# Fitting a nanobody to a helical surface

How does a binder hold on to a surface where charged and polar side chains sit among greasy ones? Covering a hydrophobic group usually pays, but each polar group taken from water needs a new partner. That is the problem posed by this largely helical site on the pyridoxal phosphate homeostasis protein from Wallemia.

Target sequence: MSLKERLLDVRQNINKKSSTATLIAVSKYQPVSKIKEFLSYHQTDFGENYIQELERKSKELQGSDIKWHFIGKLQSNKLKSLAAIPNLKSIQTLEKLSHAKKLDELLTKQLDIFIQINTSNEDNKGGLGNHSSELDDLIAFLKQSKHLNLIGLMTIGSLKESTADSEVNNDFMRLVDTRNTLNQRHGLNLKLSMGMSADYIRALDYQSDFVRVGSLLFGERPQKHEL

Starting nanobody: DVQLVESGGGLVQPGGSLRLSCAASGRTRFIVQMGWFRQAPGKEREFIGAINRFSGFIYYALSEKGRFTISRDNSKNTLYLQMNSLRPEDTAVYYCAAQSPLKRSDDKFNYWGQGTLVTVSS

Structure prediction before any mutation:
């Protein structure tokens, strides 16, 4: 399938489930030429995992209408570089108060923030526990911050849940539960970022506001070990 | 699918109390949350409160003043609304609702009971 056909297919599947959900095209390891092609089809929201790659792509795409969403692991020594990215729309992977404080000091404009929640509890690859004191402290800081606009919650989920089609998705249920709890506790109206290539259609059934789709849009990348 | 059936409505005097029940049946493990709404004559439907199925966290509309209490049974399939210190303006049809991914919807709550009438007499 062409890139255009892939984009239209994913958008059609989203539109069947939601009139308001945003598609984030996950462009890690993809050439700028493919991103430019998607821009010509009016896809402006792109997700990137790695700061150096995002820096290079943002320079090459300077002047475009692109909206960058950072969805990779935050590292203290790279926050200055991240804060300087033109057209950075959001960070979806915030999980540490220290990172929030440093970002707020570094930024000169508003930035949308999603807190990453670890909903699987079975692996410790990222995100805060859904009832941790660190989560409440982070929210309290974000509410008073100058440049950080808390928009919602994000989860990657476990591989087990993303491939279990016939049953309840416990990662999505837990994120909805956490959103409802935090909205009440902190007087918020948080959005949800959940669902990737394998499970974005199901995530929309759980009323996700953002889905992050990579391989279904761009096709498979060659494995690096062959180069 | 999911079905919701309310019971416990009726006529009550001002200052009285009433307990509503909602029985969920069918594929209830797909319920994300359950809640209570009401609709007074000529008014729009009003959210009262809800309970998250997984965590059991209970939350109420900002306008709720503490006269109503949500609870559930051990099966998590029966939702209760305890209403105390009832007033004539509490007269409404009370609806049980659920959120479930089994059915596409732009609305957060996408399964509804038929409603039960509560009348608080003059």
């Amino acid at each position: 399938m062409s890139l255009k056909e892939r984009l239209l297919d994913v958008r059609q599947n989203i539109n069947k489930k939601s009139s308001t959900a945003t598609l984030i095209a996950v462009s890690k390891y993809q050439p700028v030429s493919k991103i430019k092609e998607f821009l010509s089809y009016h896809q402006t929201d792109f997700g990137e995992n790695y700061i150096q790659e995002l820096e290079r792509k943002s320079k090459e795409l300077q002047g475009s209408d692109i909206k960058w969403h950072f969805i990779g692991k935050l590292q203290s020594n790279k926050l200055k570089s991240l804060a300087a990215i033109p057209n950075l729309k959001s960070i979806q992977t915030l999980e540490k108060l220290s990172h929030a404080k440093k970002l707020d000091e570094l930024l000169t404009k508003q930035l949308d923030i999603f807190i990453q929640i670890n909903t699987s509890n079975e692996d410790n690859k990222g995100g805060l526990g859904n009832h941790s004191s660190e989560l409440d402290d982070l929210i309290a800081f974000l509410k008073q911050s100058k440049h950080l606009n808390l928009i919602g919650l994000m989860t990657i989920g476990s591989l087990k849940e993303s491939t279990a089609d016939s049953e309840v998705n416990n990662d999505f249920m837990r994120l909805v539960d956490t959103r409802n709890t935090l909205n009440q506790r902190h007087g918020l109206n948080l959005k949800l970022s959940m669902g990737m290539s394998a499970d974005y259609i199901r995530a929309l059934d759980y009323q996700s506001d953002f889905v992050r789709v990579g391989s279904l849009l761009f096709g498979e990348r060659p494995q690096k070990h062959e180069l | 699918d999911v079905q919701l059936v309310e019971s416990g409505g009726g006529l009550v005097q001002p200052g009285g109390s009433l307990r509503l029940s909602c029985a969920a049946s069918g594929r209830t493990r797909f319920i994300v949350q359950m809640g209570w709404f009401r609709q007074a004559p000529g008014k729009e439907r009003e959210f009262i409160g809800a309970i998250n199925r997984f965590s059991g966290f209970i939350y109420y509309a900002l306008s709720e003043k503490g006269r109503f209490t949500i609870s559930r049974d051990n099966s998590k399939n029966t939702l209760y609304l305890q209403m105390n210190s009832l007033r004539p303006e509490d007269t409404a049809v009370y609806y049980c609702a659920a959120q479930s991914p089994l059915k596409r919807s732009d609305d957060k709550f996408n399964y509804w009971g038929q409603g039960t009438l509560v009348t608080v007499s003059s």

Every structure here is computed, and every outcome comes from comparing predicted interfaces, with nothing measured. Numbering runs sequentially along each chain rather than by an antibody scheme. Each variant makes replacements in the current lead, the best binder so far.

## The CDR3 arginine and the helical face

Binder R104 lies against target K16 and K17 and hydrogen-bonds to the K16 backbone, while binder D106 grazes target K17, S18 and S19. Does R104Y/D106Y disrupt the predicted association?

Result: Yes, severely. The variant cannot be placed reliably on the target. Two charges give way to bulky rings at once, and either replacement could be responsible.

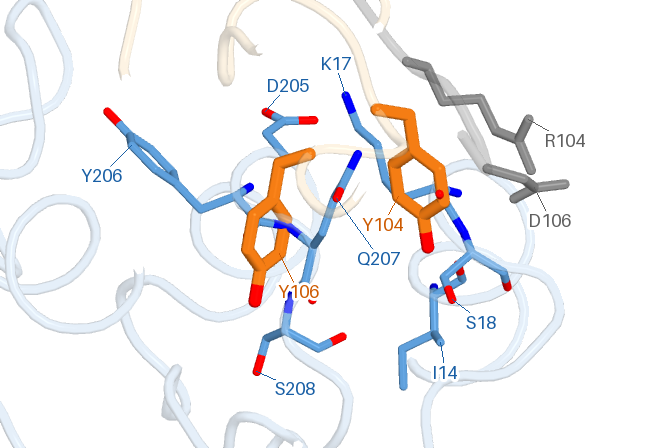
D106Y/R104Y is laid onto the earlier pose, with old side chains gray, new ones orange and target residues, including K17, S18 and Q207, blue. In every panel, a dashed line is a polar contact in that particular model; the text follows the consensus of the predictions, so the two can differ.

Binder Q33 hydrogen-bonds to target N180, binder N52 bonds to target N180 and the D177 backbone, and binder F57 rests on target T181 and Q184. If only better predicted binding earns a place, does Q33E/N52L/F57Y qualify?

Result: It qualifies; predicted binding goes up, and this becomes the current lead. E33 keeps its bond, L52 covers target D177, N180 and T181, and Y57 also reaches target R185. The pose shifts, costing some CDR3 contacts but giving binder R53 and F54 backbone hydrogen bonds to target D177. Better seating of CDR2 may explain the gain.

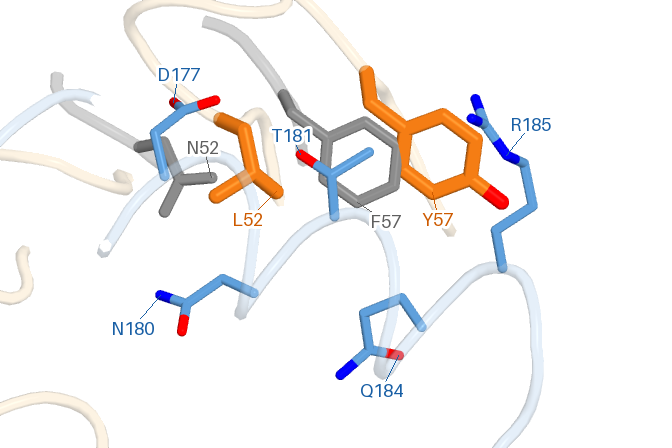
N52L/F57Y is shown beside target D177, N180, T181, Q184 and R185.

Binder Y57 now spans target T181, Q184 and R185, and binder R104 bonds to the backbone of target K17. Is Y57R/R104Y harmful or helpful?

Result: Very harmful, the prediction suggests. No dependable pose emerges. Arginine may be repelled by target R185, and tyrosine may be a poor substitute for arginine's flexible reach to the target backbone.

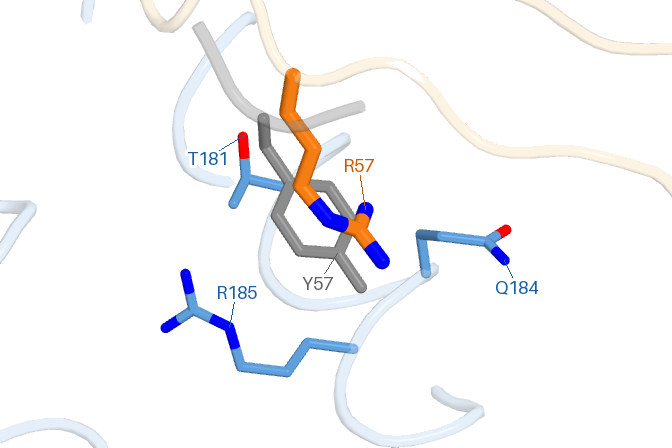
Y57R is shown with target T181, Q184 and R185.

## Contacts across the three loops

Binder E33 bonds to target N180. Binder P101 nestles against target M173, V176 and Y206, with a backbone hydrogen bond to target Q207. Would E33L/P101W strengthen the modelled grip?

Result: No, it greatly weakens the modelled grip, and the binder's placement becomes uncertain. Leucine cannot make glutamate's side-chain hydrogen bond, and tryptophan may be too large for the patch.

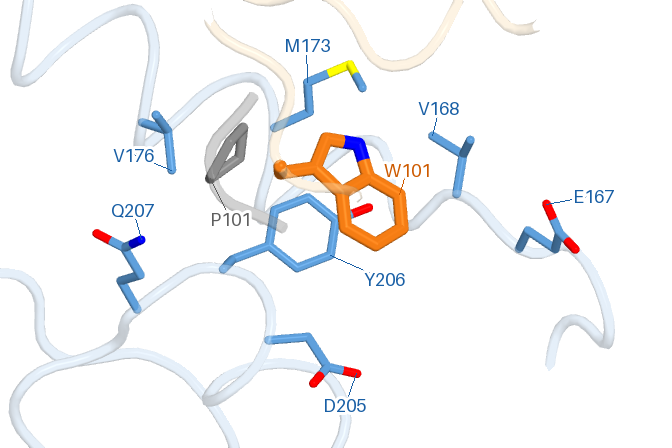
P101W is shown among target M173, V176, Y206 and Q207.

Binder L52 covers target D177, N180 and T181, while binder Y57 meets target T181, Q184 and R185. Is L52N/Y57F, which restores both starting residues, likely to hurt the interaction?

Result: Yes, it is predicted to hurt badly. N52 hydrogen-bonds to target D177 and T181, and F57 keeps the same neighbors, but binder F54 loses its backbone bond to target D177. Asparagine's new bonds may not repay the cost of shedding water.

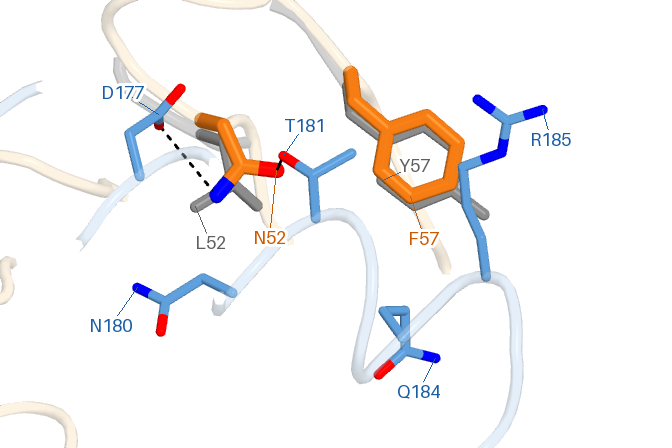
L52N/Y57F is shown along the target helix, from D177 to R185.

Binder F30 leans on target E167 and V168, and binder L102 on target D205 and Y206. Which direction does predicted binding move with F30Y/L102G?

Result: Downward, in the model. Y30 keeps its partners, but G102 only brushes target D205. The salt bridge from binder R29 to target E167 disappears, as do CDR2 hydrogen bonds to target D177 and T181. Glycine removes a hydrophobic side chain and may loosen CDR3, though F30Y could contribute.

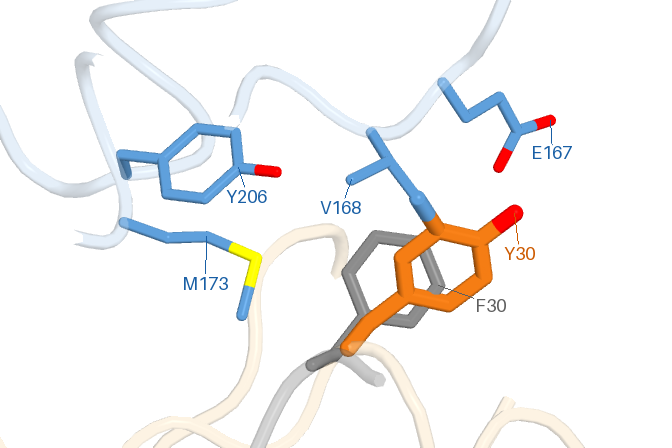
F30Y is shown near target E167, V168, M173 and Y206.

Binder F54 touches target M173, R174 and D177, and binder P101 occupies the target's M173, V176 and Y206 patch. Does F54H/P101Y disrupt the predicted association?

Result: Yes, the computed association is heavily disrupted, with no trustworthy arrangement to inspect. Both replacements bring polar groups toward target M173, which may be costly.

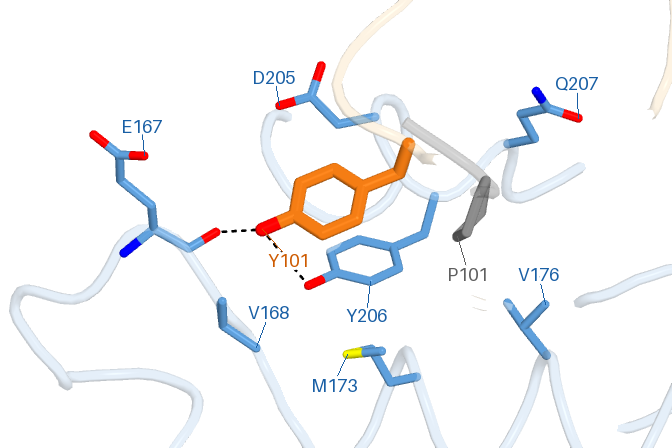
P101Y is shown with target M173, V176, Y206 and Q207.

## The hydrophobic patch and the helix beside it

Binder Y57 still lies across target T181, Q184 and R185, and binder P101 against target M173, V176 and Y206. Does Y57F/P101F qualify as a predicted improvement?

Result: It does; computed binding rises, making this the current lead. F57 keeps the same partners. F101 covers the patch and target Q207, though proline's backbone bond is gone. Binder V32 gains contact with target D177, while binder L102 leaves target D205 and Y206. A plain hydrocarbon ring plausibly suits the greasy patch, but neither replacement is tested alone.

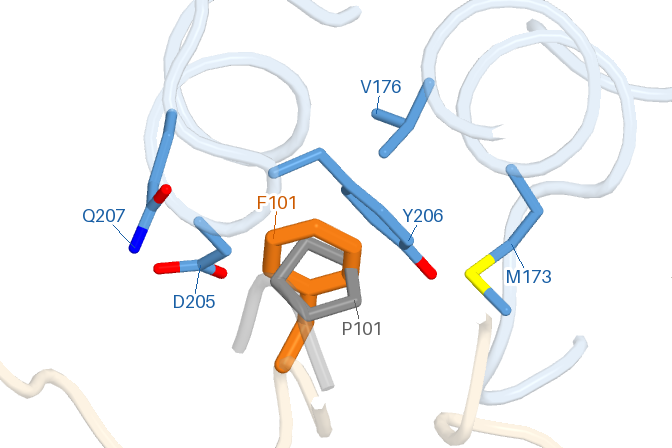
P101F is shown against target M173, V176, Y206 and Q207.

Binder F57 contacts target T181, Q184 and R185, and binder Q99 hydrogen-bonds to target N180. Is F57Y/Q99E harmful or helpful?

Result: Strongly harmful, according to the prediction. Both positions keep their partners, so the contacts do not explain it. One possibility is repulsion between binder E99 and E33, which both address target N180.

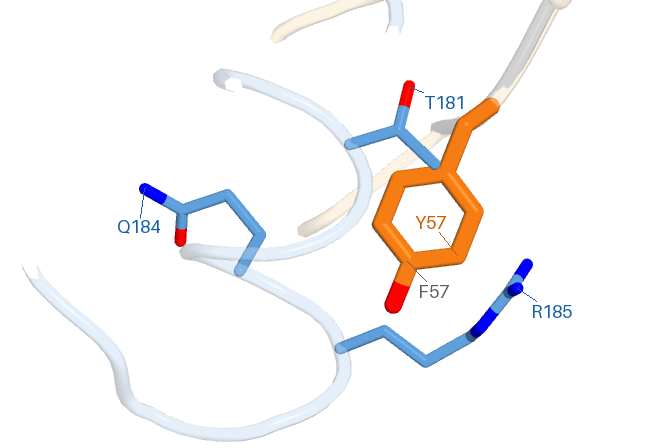
F57Y is shown beside target T181, Q184 and R185.

Binder L52 sits on target D177 and N180, and binder F101 on target M173, V176, Y206 and Q207. Would L52V/F101P strengthen the modelled grip?

Result: Yes, predicted binding strengthens, and this becomes the current lead. V52 keeps leucine's partners, and P101 regains its backbone bond to target Q207. Binder L102 returns to target D205 and Y206, and binder R104 settles against target Q207, although binder S55 loses a bond to target D177. Compact valine may fit the helix more comfortably while proline organizes CDR3.

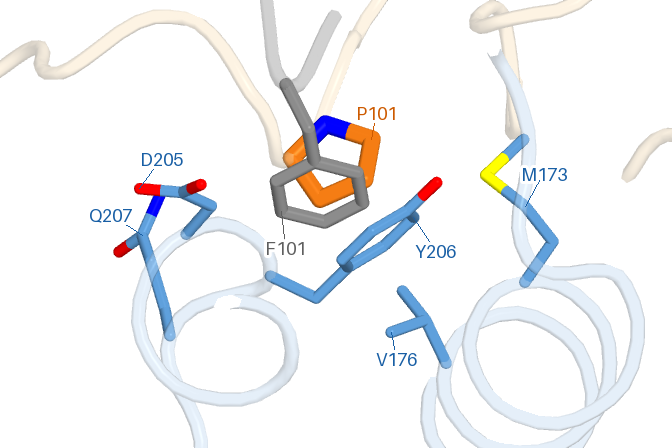
F101P is shown with target M173, V176, D205, Y206 and Q207.

## CDR2 and the polar side chains of CDR3

Binder F54 meets target M173 and D177, and binder F57 covers target T181, Q184 and R185. Is F54H/F57S likely to hurt the interaction?

Result: Yes, the expected damage is large, and the model finds no convincing pose. Smaller, more polar side chains probably give up too much hydrophobic contact along the helix.

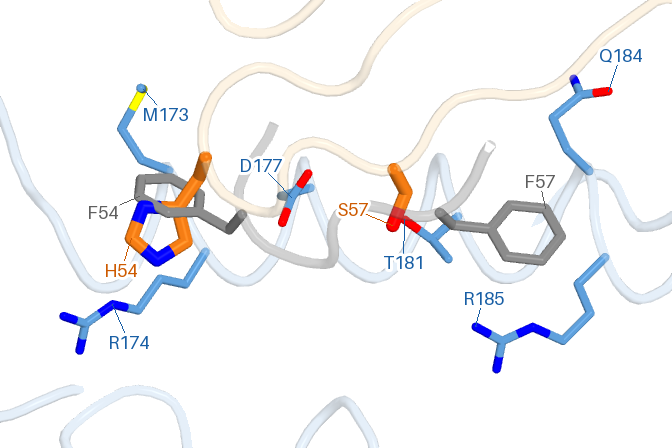
F54H/F57S is shown with target M173, D177, T181, Q184 and R185.

Binder F57 and Y59 both rest on target Q184, with the former extending to target T181 and R185. Which way does predicted binding move with F57N/Y59H?

Result: Steeply downward, with the modelled placement in doubt. Even polar target side chains have carbon-rich stems, which the original rings may cover better.

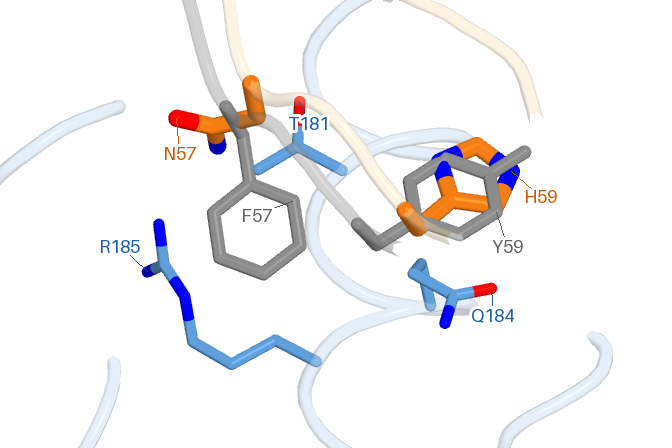
F57N/Y59H is shown near target T181, Q184 and R185.

Binder V52 touches target D177 and N180, and binder Q99 bonds to that same N180. Does V52L/Q99R disrupt the predicted association?

Result: Yes, drastically, and no reliable complex is predicted. Leucine served in earlier leads, so suspicion falls on the long, charged arginine, although losing valine may also matter.

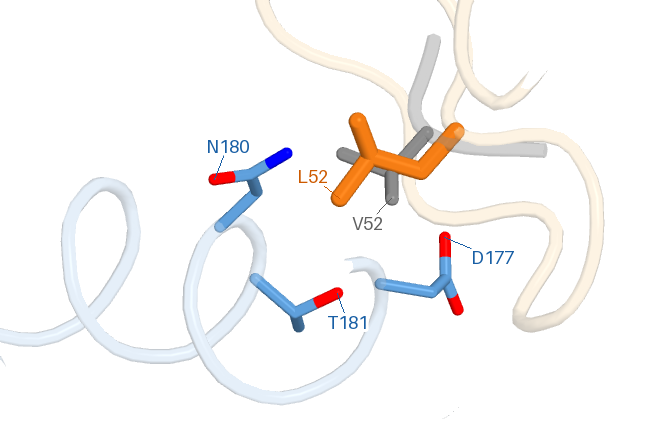
V52L is shown beside target D177, N180 and T181.

Binder R104 now hydrogen-bonds to target Q207 and the backbones of target K17 and L204, while binder F57 spans target T181, Q184 and R185. Does F57L/R104W make the cut for better predicted binding?

Result: It doesn't; computed binding falls sharply. L57 reaches only target T181, and W104 merely skims arginine's former partners. Binder P101 and L102 lose contacts too. Tryptophan cannot reproduce arginine's fan of hydrogen bonds, which may help anchor CDR3.

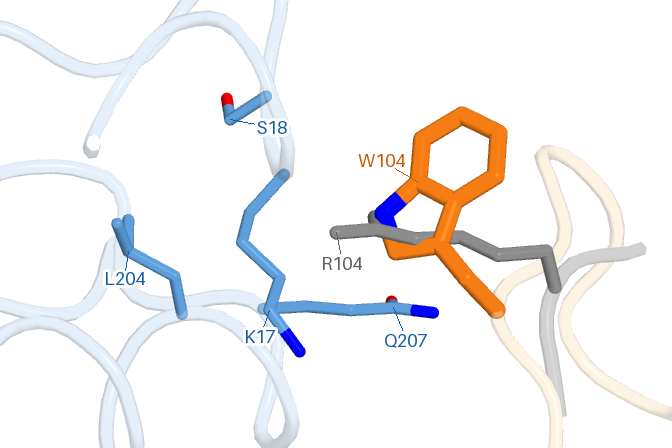
R104W is shown among target K17, S18, L204 and Q207.

Binder R53 only grazes target D177, whereas binder F57 lies along target T181, Q184 and R185. Is R53K/F57L harmful or helpful?

Result: Harmful, the model suggests. K53 stays just as peripheral, and L57 loses target Q184 and R185. Leucine's shorter reach is the likelier cause, though it is not isolated.

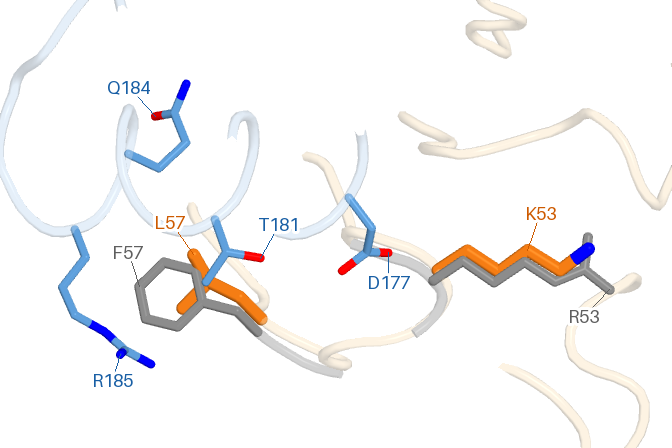
R53K/F57L is shown with target D177, T181, Q184 and R185.

## The whole interface

The best design is the L52V/F101P variant, which differs from the start only by Q33E/N52V. Its interface is confidently modelled, and it is predicted to bind far better than the starting nanobody.

Final sequence: DVQLVESGGGLVQPGGSLRLSCAASGRTRFIVEMGWFRQAPGKEREFIGAIVRFSGFIYYALSEKGRFTISRDNSKNTLYLQMNSLRPEDTAVYYCAAQSPLKRSDDKFNYWGQGTLVTVSS

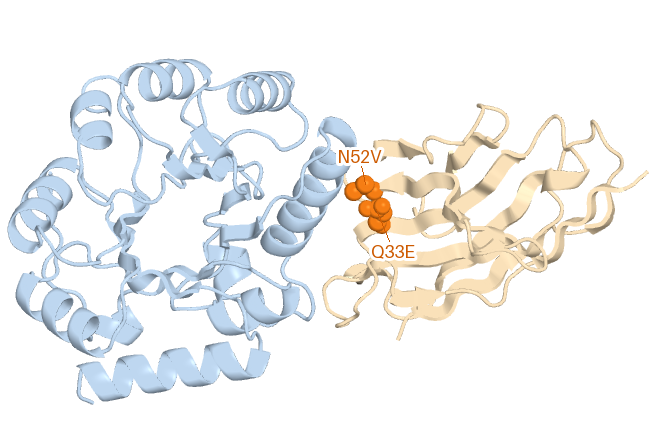
The final complex is shown with the target pale blue, the binder pale orange and the Q33E/N52V side chains as orange spheres.

The predictions favor a compact hydrophobic residue at binder position 52, against target D177 and N180. This is the best-supported lesson, because the poorly performing L52N/Y57F variant differs from the best design only in having asparagine there instead of valine. Along the same helix, they favor phenylalanine at binder position 54 and aromatic rings at 57 and 59. The target's M173, V176 and Y206 patch accepts proline or phenylalanine at binder position 101, with leucine beside it.

The favored polar contacts are specific: binder E33 and Q99 bond to target N180, and binder R104 to target Q207 and nearby backbone. In CDR1, binder F30 covers target E167 and V168.

Because replacements come in groups, the cautions are inferences. On the binder, the predictions argue against histidine at 54, non-aromatic residues at 57, either charge at 99, tyrosine or tryptophan at 101, glycine at 102, and aromatic substitutes for R104.